Biochemist: The target is a pentapeptide repeat-containing protein from Corynebacterium variabile, and the site is a stretch of loops near its N-terminus. The binder is a nanobody.

Target sequence: MTIRTHHAGAPFVGLDLSGADFTTVDLRPFADTSDLPSGDRLIRADFTSTRLHKARFIGVRAPRAIFDQADLTDADCTGADFTQTYAPAAKFTRADLTDADFTGADLTGADFTDATVTGADFTDAYLAGATGLDRT

Starting nanobody: QVQLQESGGGLVQPGGSLRLSCAASGSTVSGNMVGWYRQAPGKQREPVAISLSNGITGYAEPVKGRFTISRDNAQNKVYLQMNSLKPEDTAVYYCWLYDFSRRTPSWGQGTQVTVSS

The predicted pose of the binder on its target:
């Protein structure tokens, strides 16, 4: 079992990217060639503790990305691919998550207060302690 | 394959400025993600600034408003303008490039920045 760590190639940790436009950006996991002599080790895009107020994630390809304690308050995440993300305690307060795909995501303790979740897919997501989510 | 060479580091007094330069070969700055990391003695390497493939930039909170990342796609270079330098900015600064077609990051050798009176 390989323990995943914050590697220096994970470019977003702790940055202020408020207002950043990631529309359709490809953030699928990438290889860390510094550590891959005989096997592949994939590094996930890492937004741990990143400030993303009003950021645009429209149609972003971010499967398996890390949003641990990320702050996406007021972000536009329409149509985002957030499948299998690790997003405990992430703030999606007032985010537009229309048609976002959270299939298989870990959303433990995430805050969806006043988010728009029309058409969002939470199939197999882990939602223990999540707030503000109405699945009706 | 991808090679990144930093330059422009040195010794500077507090409040001073430096401009770091990074020349890339084997990949292009245009169309890829680029950034700067730093590592102070006894600390982990940490991100400082990033420029996304569409030109959007982000900064670590301690450097926001003081540092500016920029690109020169024609010369295949990345820059970090560092103003109002403080002793806590003392570190080895590394250029970084993520090549989307190869899906791999690359690192420069680093350039030392020392802010001391």
């Amino acid at each position: 079992m390989t323990i995943r760590t914050h590697h220096a190639g994970a470019p977003f940790v702790g940055l202020d990217l408020s207002g950043a436009d990631f529309t359709t950006v490809d953030l699928r996991p990438f290889a860390d060639t510094s550590d891959l002599p005989s096997g592949d080790r994939l590094i996930r895009a890492d937004f741990t503790s990143t400030r993303l107020h009003k950021a645009r994630f429209i149609g972003v390809r971010a499967p398996r990305a890390i949003f641990d304690q990320a702050d996406l308050t007021d972000a536009d995440c329409t149509g985002a691919d957030f499948t299998q993300t690790y997003a405990p305690a992430a703030k999606f307060t007032r985010a537009d998550l229309t048609d976002a795909d959270f299939t298989g995501a870990d959303l433990t303790g995430a805050d969806f207060t006043d988010a728009t979740v029309t058409g969002a897919d939470f199939t197999d997501a882990y939602l223990a302690g999540a707030t503000g989510l109405d699945r009706t | 394959q991808v090679q990144l060479q930093e330059s422009g580091g040195g010794l500077v007094q507090p409040g001073g400025s430096l401009r770091l330069s990074c020349a890339a070969s084997g990949s292009t700055v245009s169309g890829n993600m680029v950034g700067w990391y730093r590592q102070a003695p006894g600390k982990q390497r940490e991100p400082v600034a990033i420029s996304l493939s569409n030109g959007i930039t982000g900064y670590a909170e301690p450097v926001k408003g003081r540092f500016t990342i920029s690109r020169d796609n024609a010369q295949n270079k990345v820059y970090l303008q560092m103003n109002s330098l403080k002793p806590e900015d003392t570190a080895v600064y590394y250029c970084w490039l993520y090549d989307f077609s190869r899906r791999t990051p690359s690192w420069g050798q680093g350039t030392q920045v020392t802010v001391s009176s």

How do the two meet?

Structural biologist: Every structure here is computed, and each mutation's effect is inferred from the predicted interface rather than measured. The nanobody's framework and CDR2 loop cover the target from A8 to F22, while CDR3 mainly meets target R28 to D32.

Biochemist: The first round pairs N54G in CDR2 with Y98E in CDR3. What happens?

Structural biologist: Predicted affinity is lower than for the starting design. Binder N54 originally hydrogen-bonds to the backbone of target D21, and binder Y98 rests against target F30. Glycine removes the bonding side chain, and glutamate swaps a ring for a charge. Either could hurt, but the variant has no reliable pose to examine.

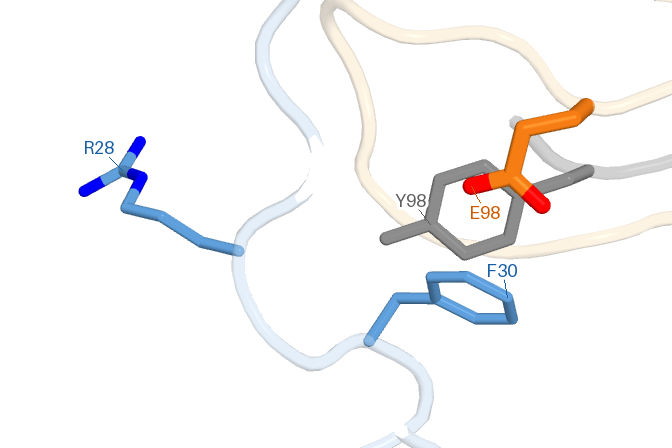
Y98E is shown near target R28 and F30, with the old side chain gray, the new one orange and the target's residues blue. Only one of the repeated predictions is pictured each time, with dashes for its possible hydrogen bonds; the discussion ignores those that don't recur across predictions.

Biochemist: Back on the starting design, what about R103Y in CDR3?

Structural biologist: It ranks worse. Binder R103 lies against target R28, despite their like charges, and hydrogen-bonds to the target backbone at P29 and A31. Tyrosine's placement is uncertain, but removing the repulsion apparently doesn't make up for losing arginine.

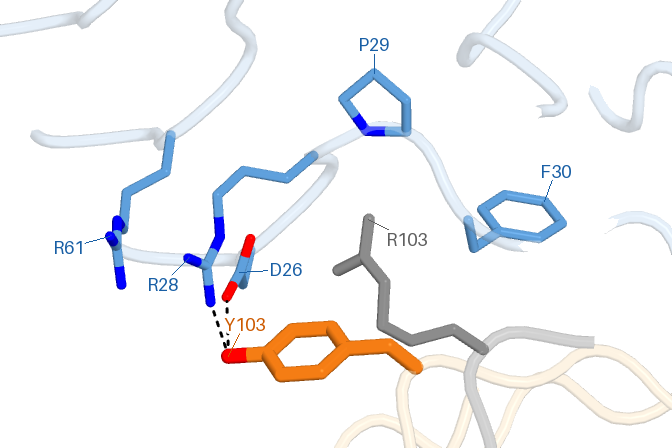
R103Y is shown with target D26, R28, P29, F30 and R61.

Biochemist: And R103G?

Structural biologist: The predicted effect is negative. No dependable pose emerges, but glycine has no side chain to lay against target R28. With both a large and a tiny replacement losing, tyrosine's bulk seems unlikely to be the whole problem.

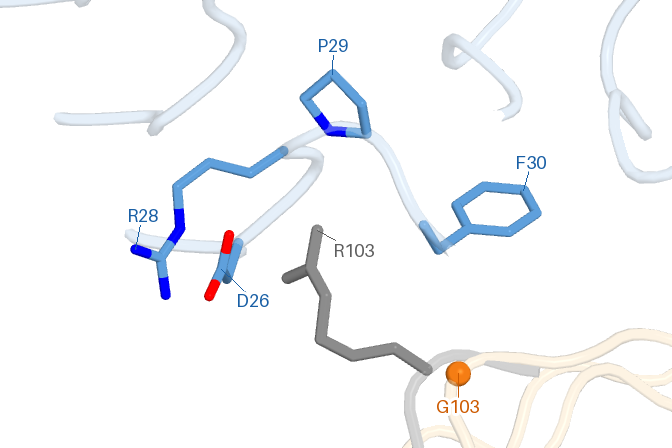
R103G appears beside target D26, R28, P29 and F30.

Biochemist: What does I56R do in CDR2?

Structural biologist: The modelled interaction gets weaker. Binder I56 sits against target A20 and D21. Arginine might seem a natural partner for that aspartate, but the prediction settles on no clear arrangement. Perhaps the long side chain fits poorly here.

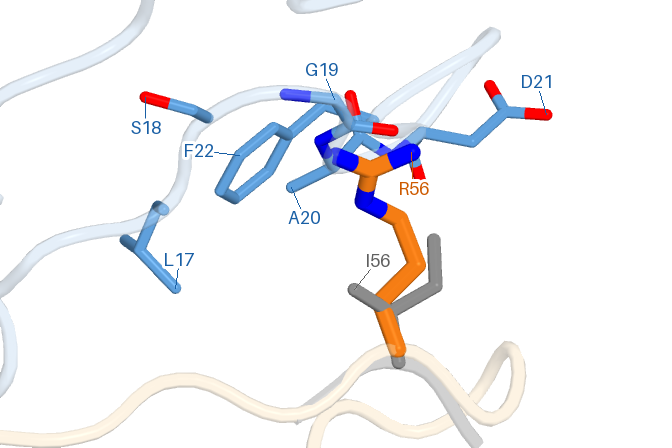
I56R is laid onto the earlier pose, along target L17 to F22.

Biochemist: How about N54R/G58V, both in CDR2?

Structural biologist: That pair ranks worse, so the starting design stays. It replaces the asparagine that bonds to target D21 and adds bulk where binder G58 only grazes target L15, D16 and L17. Without a trustworthy pose or separate variants, neither mutation can take the blame.

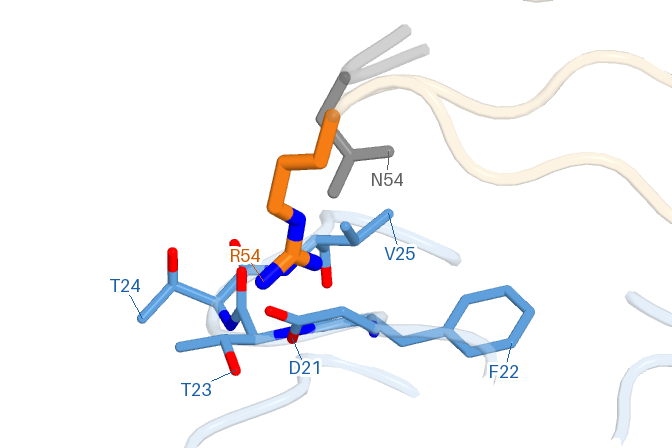
N54R is overlaid on the earlier pose, near target D21 to V25.

Biochemist: What comes of Y98F/T104R in CDR3?

Structural biologist: Predicted affinity is higher, making this the best design so far. Binder F98 keeps the contact with target F30, so the hydroxyl looks dispensable. Where binder T104 only brushes target A31, the longer R104 lies against both A31 and T33. That added contact may help, though the round doesn't separate the two mutations.

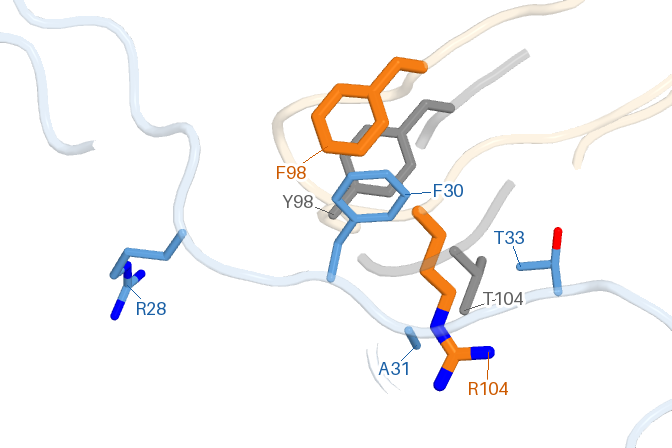
Y98F and T104R are shown with target R28, F30, A31 and T33.

Biochemist: With both carried forward, what does R103P do?

Structural biologist: It is expected to be a far weaker binder. In the best design so far, R103 forms a salt bridge with target D26 and hydrogen-bonds to the target backbone at R28 and P29. The variant's pose is unresolved, but proline offers neither a charge nor a hydrogen-bond donor.

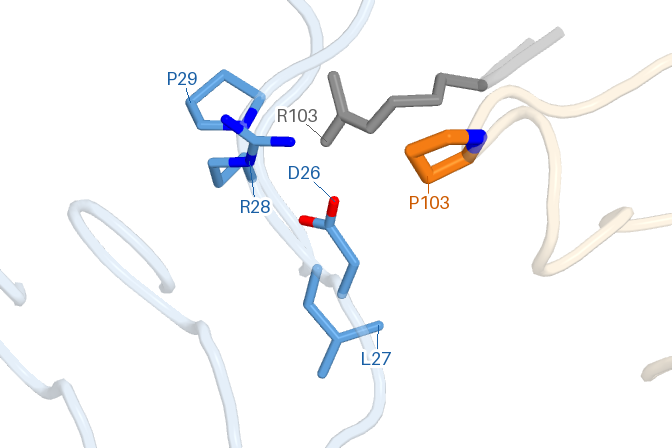
R103P appears with target D26, L27, R28 and P29.

Biochemist: And reversing the charge, with R103D?

Structural biologist: The predicted effect is strongly negative. Aspartate could in principle attract target R28, but it is short and could repel target D26. That is an inference from the old contacts, since the new ones are uncertain.

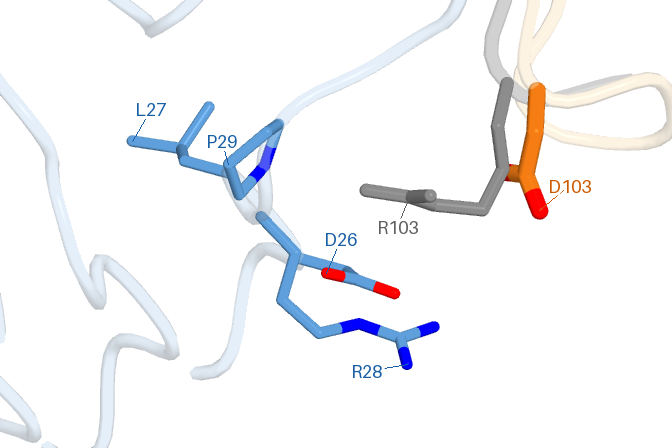
R103D is laid onto the earlier pose, beside target D26 to P29.

Biochemist: What about I50Y/R103A, spanning CDR2 and CDR3?

Structural biologist: It ranks far worse, and the pose shifts. Binder I50 nestles against target P11, F12 and L15, whereas Y50 meets L15, D16 and L17 and bonds to the D16 backbone. Binder A103 touches target D26 but cannot form the salt bridge. Elsewhere the nanobody gains contacts with target P11 and L17 but loses others with V13, D21 and F22. The larger ring may displace it, though the missing arginine could also explain the drop.

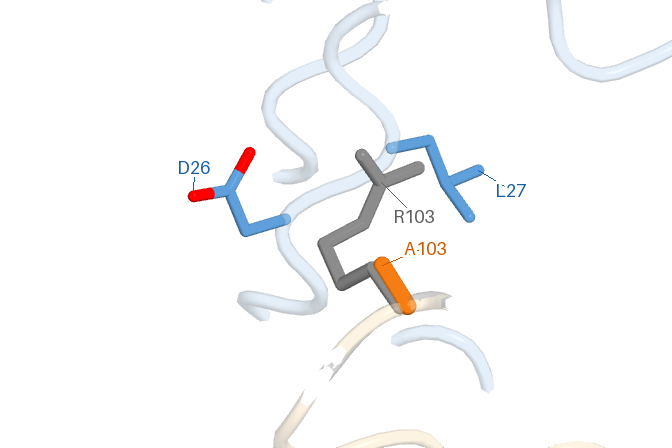
R103A is shown near target D26 and L27, with the old binder laid onto the new pose.

Biochemist: How does R103T fare alone?

Structural biologist: Predicted affinity is much lower, with no reliable pose. Threonine can hydrogen-bond, but it is short and neutral. All the replacements suggest this position needs arginine's reach and positive charge to engage target D26 and the nearby backbone.

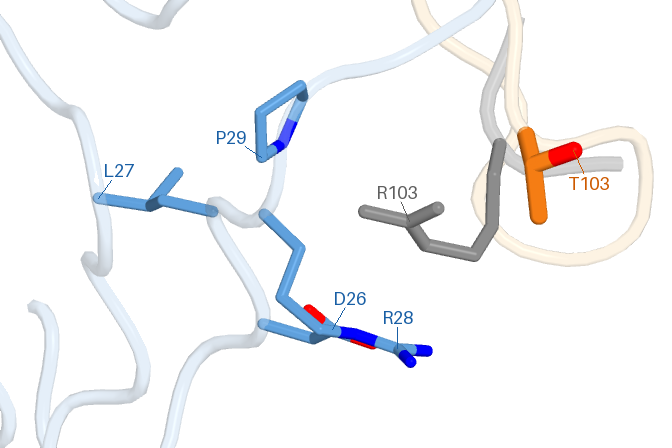
R103T is overlaid on the earlier pose, with target D26 to P29.

Biochemist: And G58V/Y59F in CDR2?

Structural biologist: The modelled interaction gets much weaker. Binder Y59 pairs backbone to backbone with target D16, which phenylalanine could also do. Suspicion falls on valine crowding target L15 to L17, since both pairs containing G58V lose, but neither isolates it or yields a clear structure.

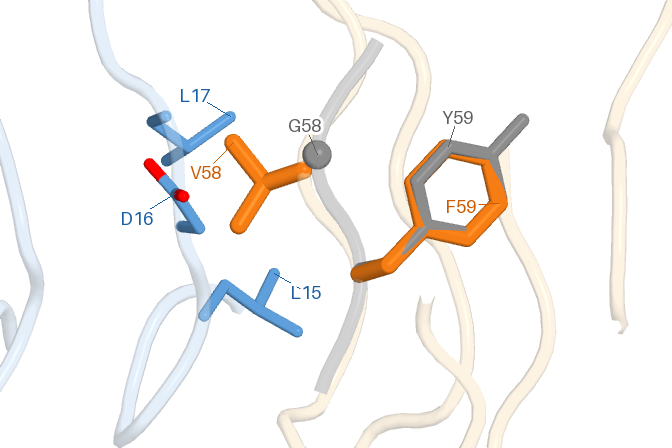
G58V and Y59F are laid onto the earlier pose, beside target L15, D16 and L17.

Biochemist: What does P105S do in CDR3?

Structural biologist: The predicted effect is positive, and serine is kept. Binder P105 touches target F30 and bonds through its backbone to T33. S105 retains both, adding backbone pairing with target A31 and T33 and hydrogen bonds to D32 and the A31 backbone. Serine has a backbone NH and a hydroxyl that proline lacks, which plausibly explains the gain. Binder W107 also gains a bond to target D32, while binder R103 settles against target D26 and loses its bond to P29.

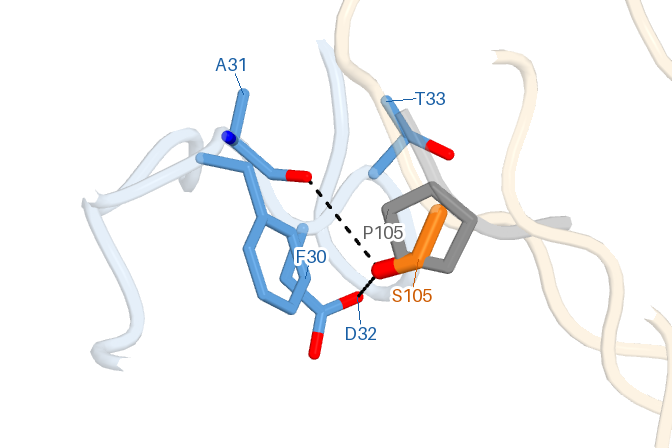
P105S is shown with target F30, A31, D32 and T33.

Biochemist: On that background, what about F98E?

Structural biologist: It ranks far worse. Binder F98 lies against target F30, and although glutamate's contacts can't be assigned, a carboxylate is a poor partner for that nonpolar ring. Tyrosine and phenylalanine both make the contact, so an aromatic side chain seems to matter.

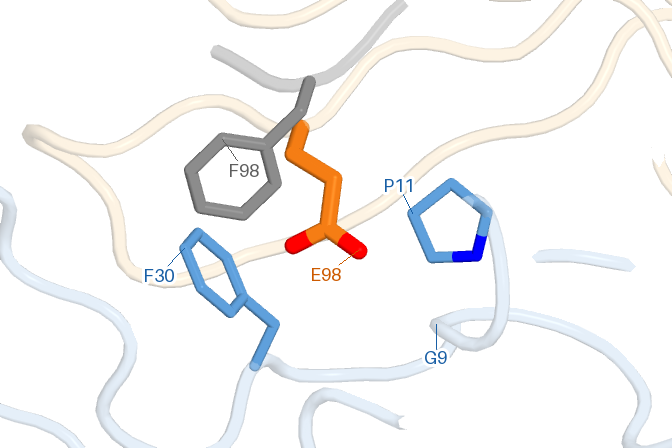
F98E appears among target G9, P11 and F30.

Biochemist: And R104M?

Structural biologist: Predicted affinity is essentially unchanged, so R104 stays. Methionine lies against target A31 and T33 just as arginine does, suggesting that length matters more here than charge.

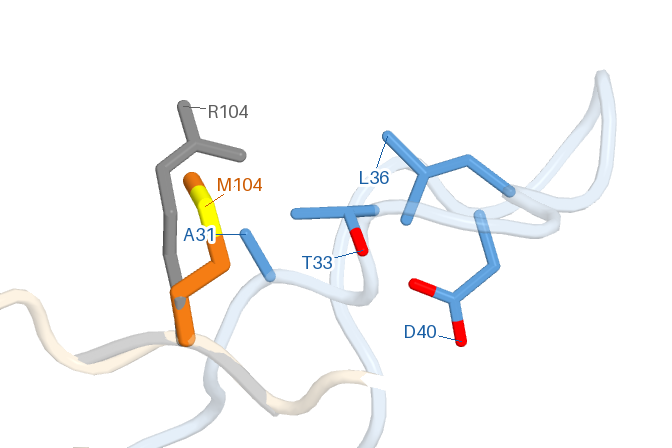
R104M is shown with target A31, T33, L36 and D40.

Biochemist: What happens with I56D in CDR2?

Structural biologist: The modelled interaction gets stronger, and the mutation is kept. Like isoleucine, binder D56 touches target A20, but it adds a hydrogen bond to the backbone of target D21. Since arginine loses here, a short acceptor suited to the backbone seems more useful than a charge opposite to that aspartate's.

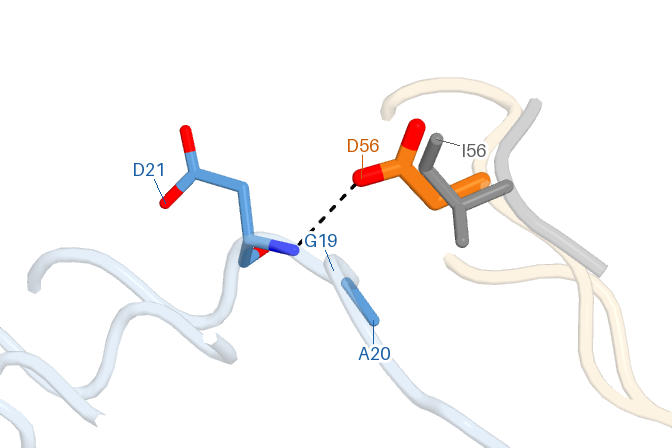
I56D appears beside target G19, A20 and D21.

Biochemist: Which design is best overall?

Structural biologist: The one carrying I56D/Y98F/T104R/P105S, which ranks far better than the start and has a confidently predicted interface.

Final nanobody: QVQLQESGGGLVQPGGSLRLSCAASGSTVSGNMVGWYRQAPGKQREPVAISLSNGDTGYAEPVKGRFTISRDNAQNKVYLQMNSLKPEDTAVYYCWLFDFSRRRSSWGQGTQVTVSS

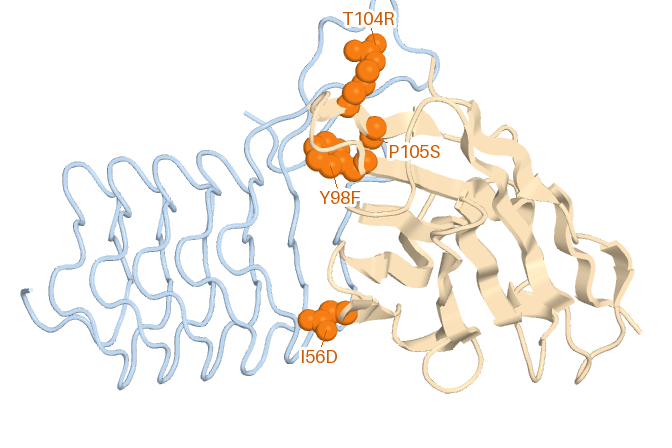
The final complex has the target in pale blue and the binder in pale orange, with side chains changed from the start as orange spheres.

Biochemist: So what does this target want from a binder?

Structural biologist: The predictions favor nonpolar cover for its hydrophobic residues and hydrogen bonds along its loop backbone. Binder M33, P47, I50, L52 and W96 cover the patch around target P11, F12, L15 and F22. Binder Y37, N54 and Y59 bond to the target backbone, and binder K64 forms a salt bridge with target D16, though none of these binder positions is varied alone.

In CDR3, the favored residues are an aromatic at 98 against target F30, arginine at 103 for target D26, probably a long side chain at 104, and serine at 105 to bond along target A31 to T33. In CDR2, it is aspartate at 56. The predictions argue against replacing R103, or placing glutamate at 98 or arginine at 56. More tentatively, because the evidence comes from paired mutations, they discourage replacing N54 or adding bulk at 50 and 58.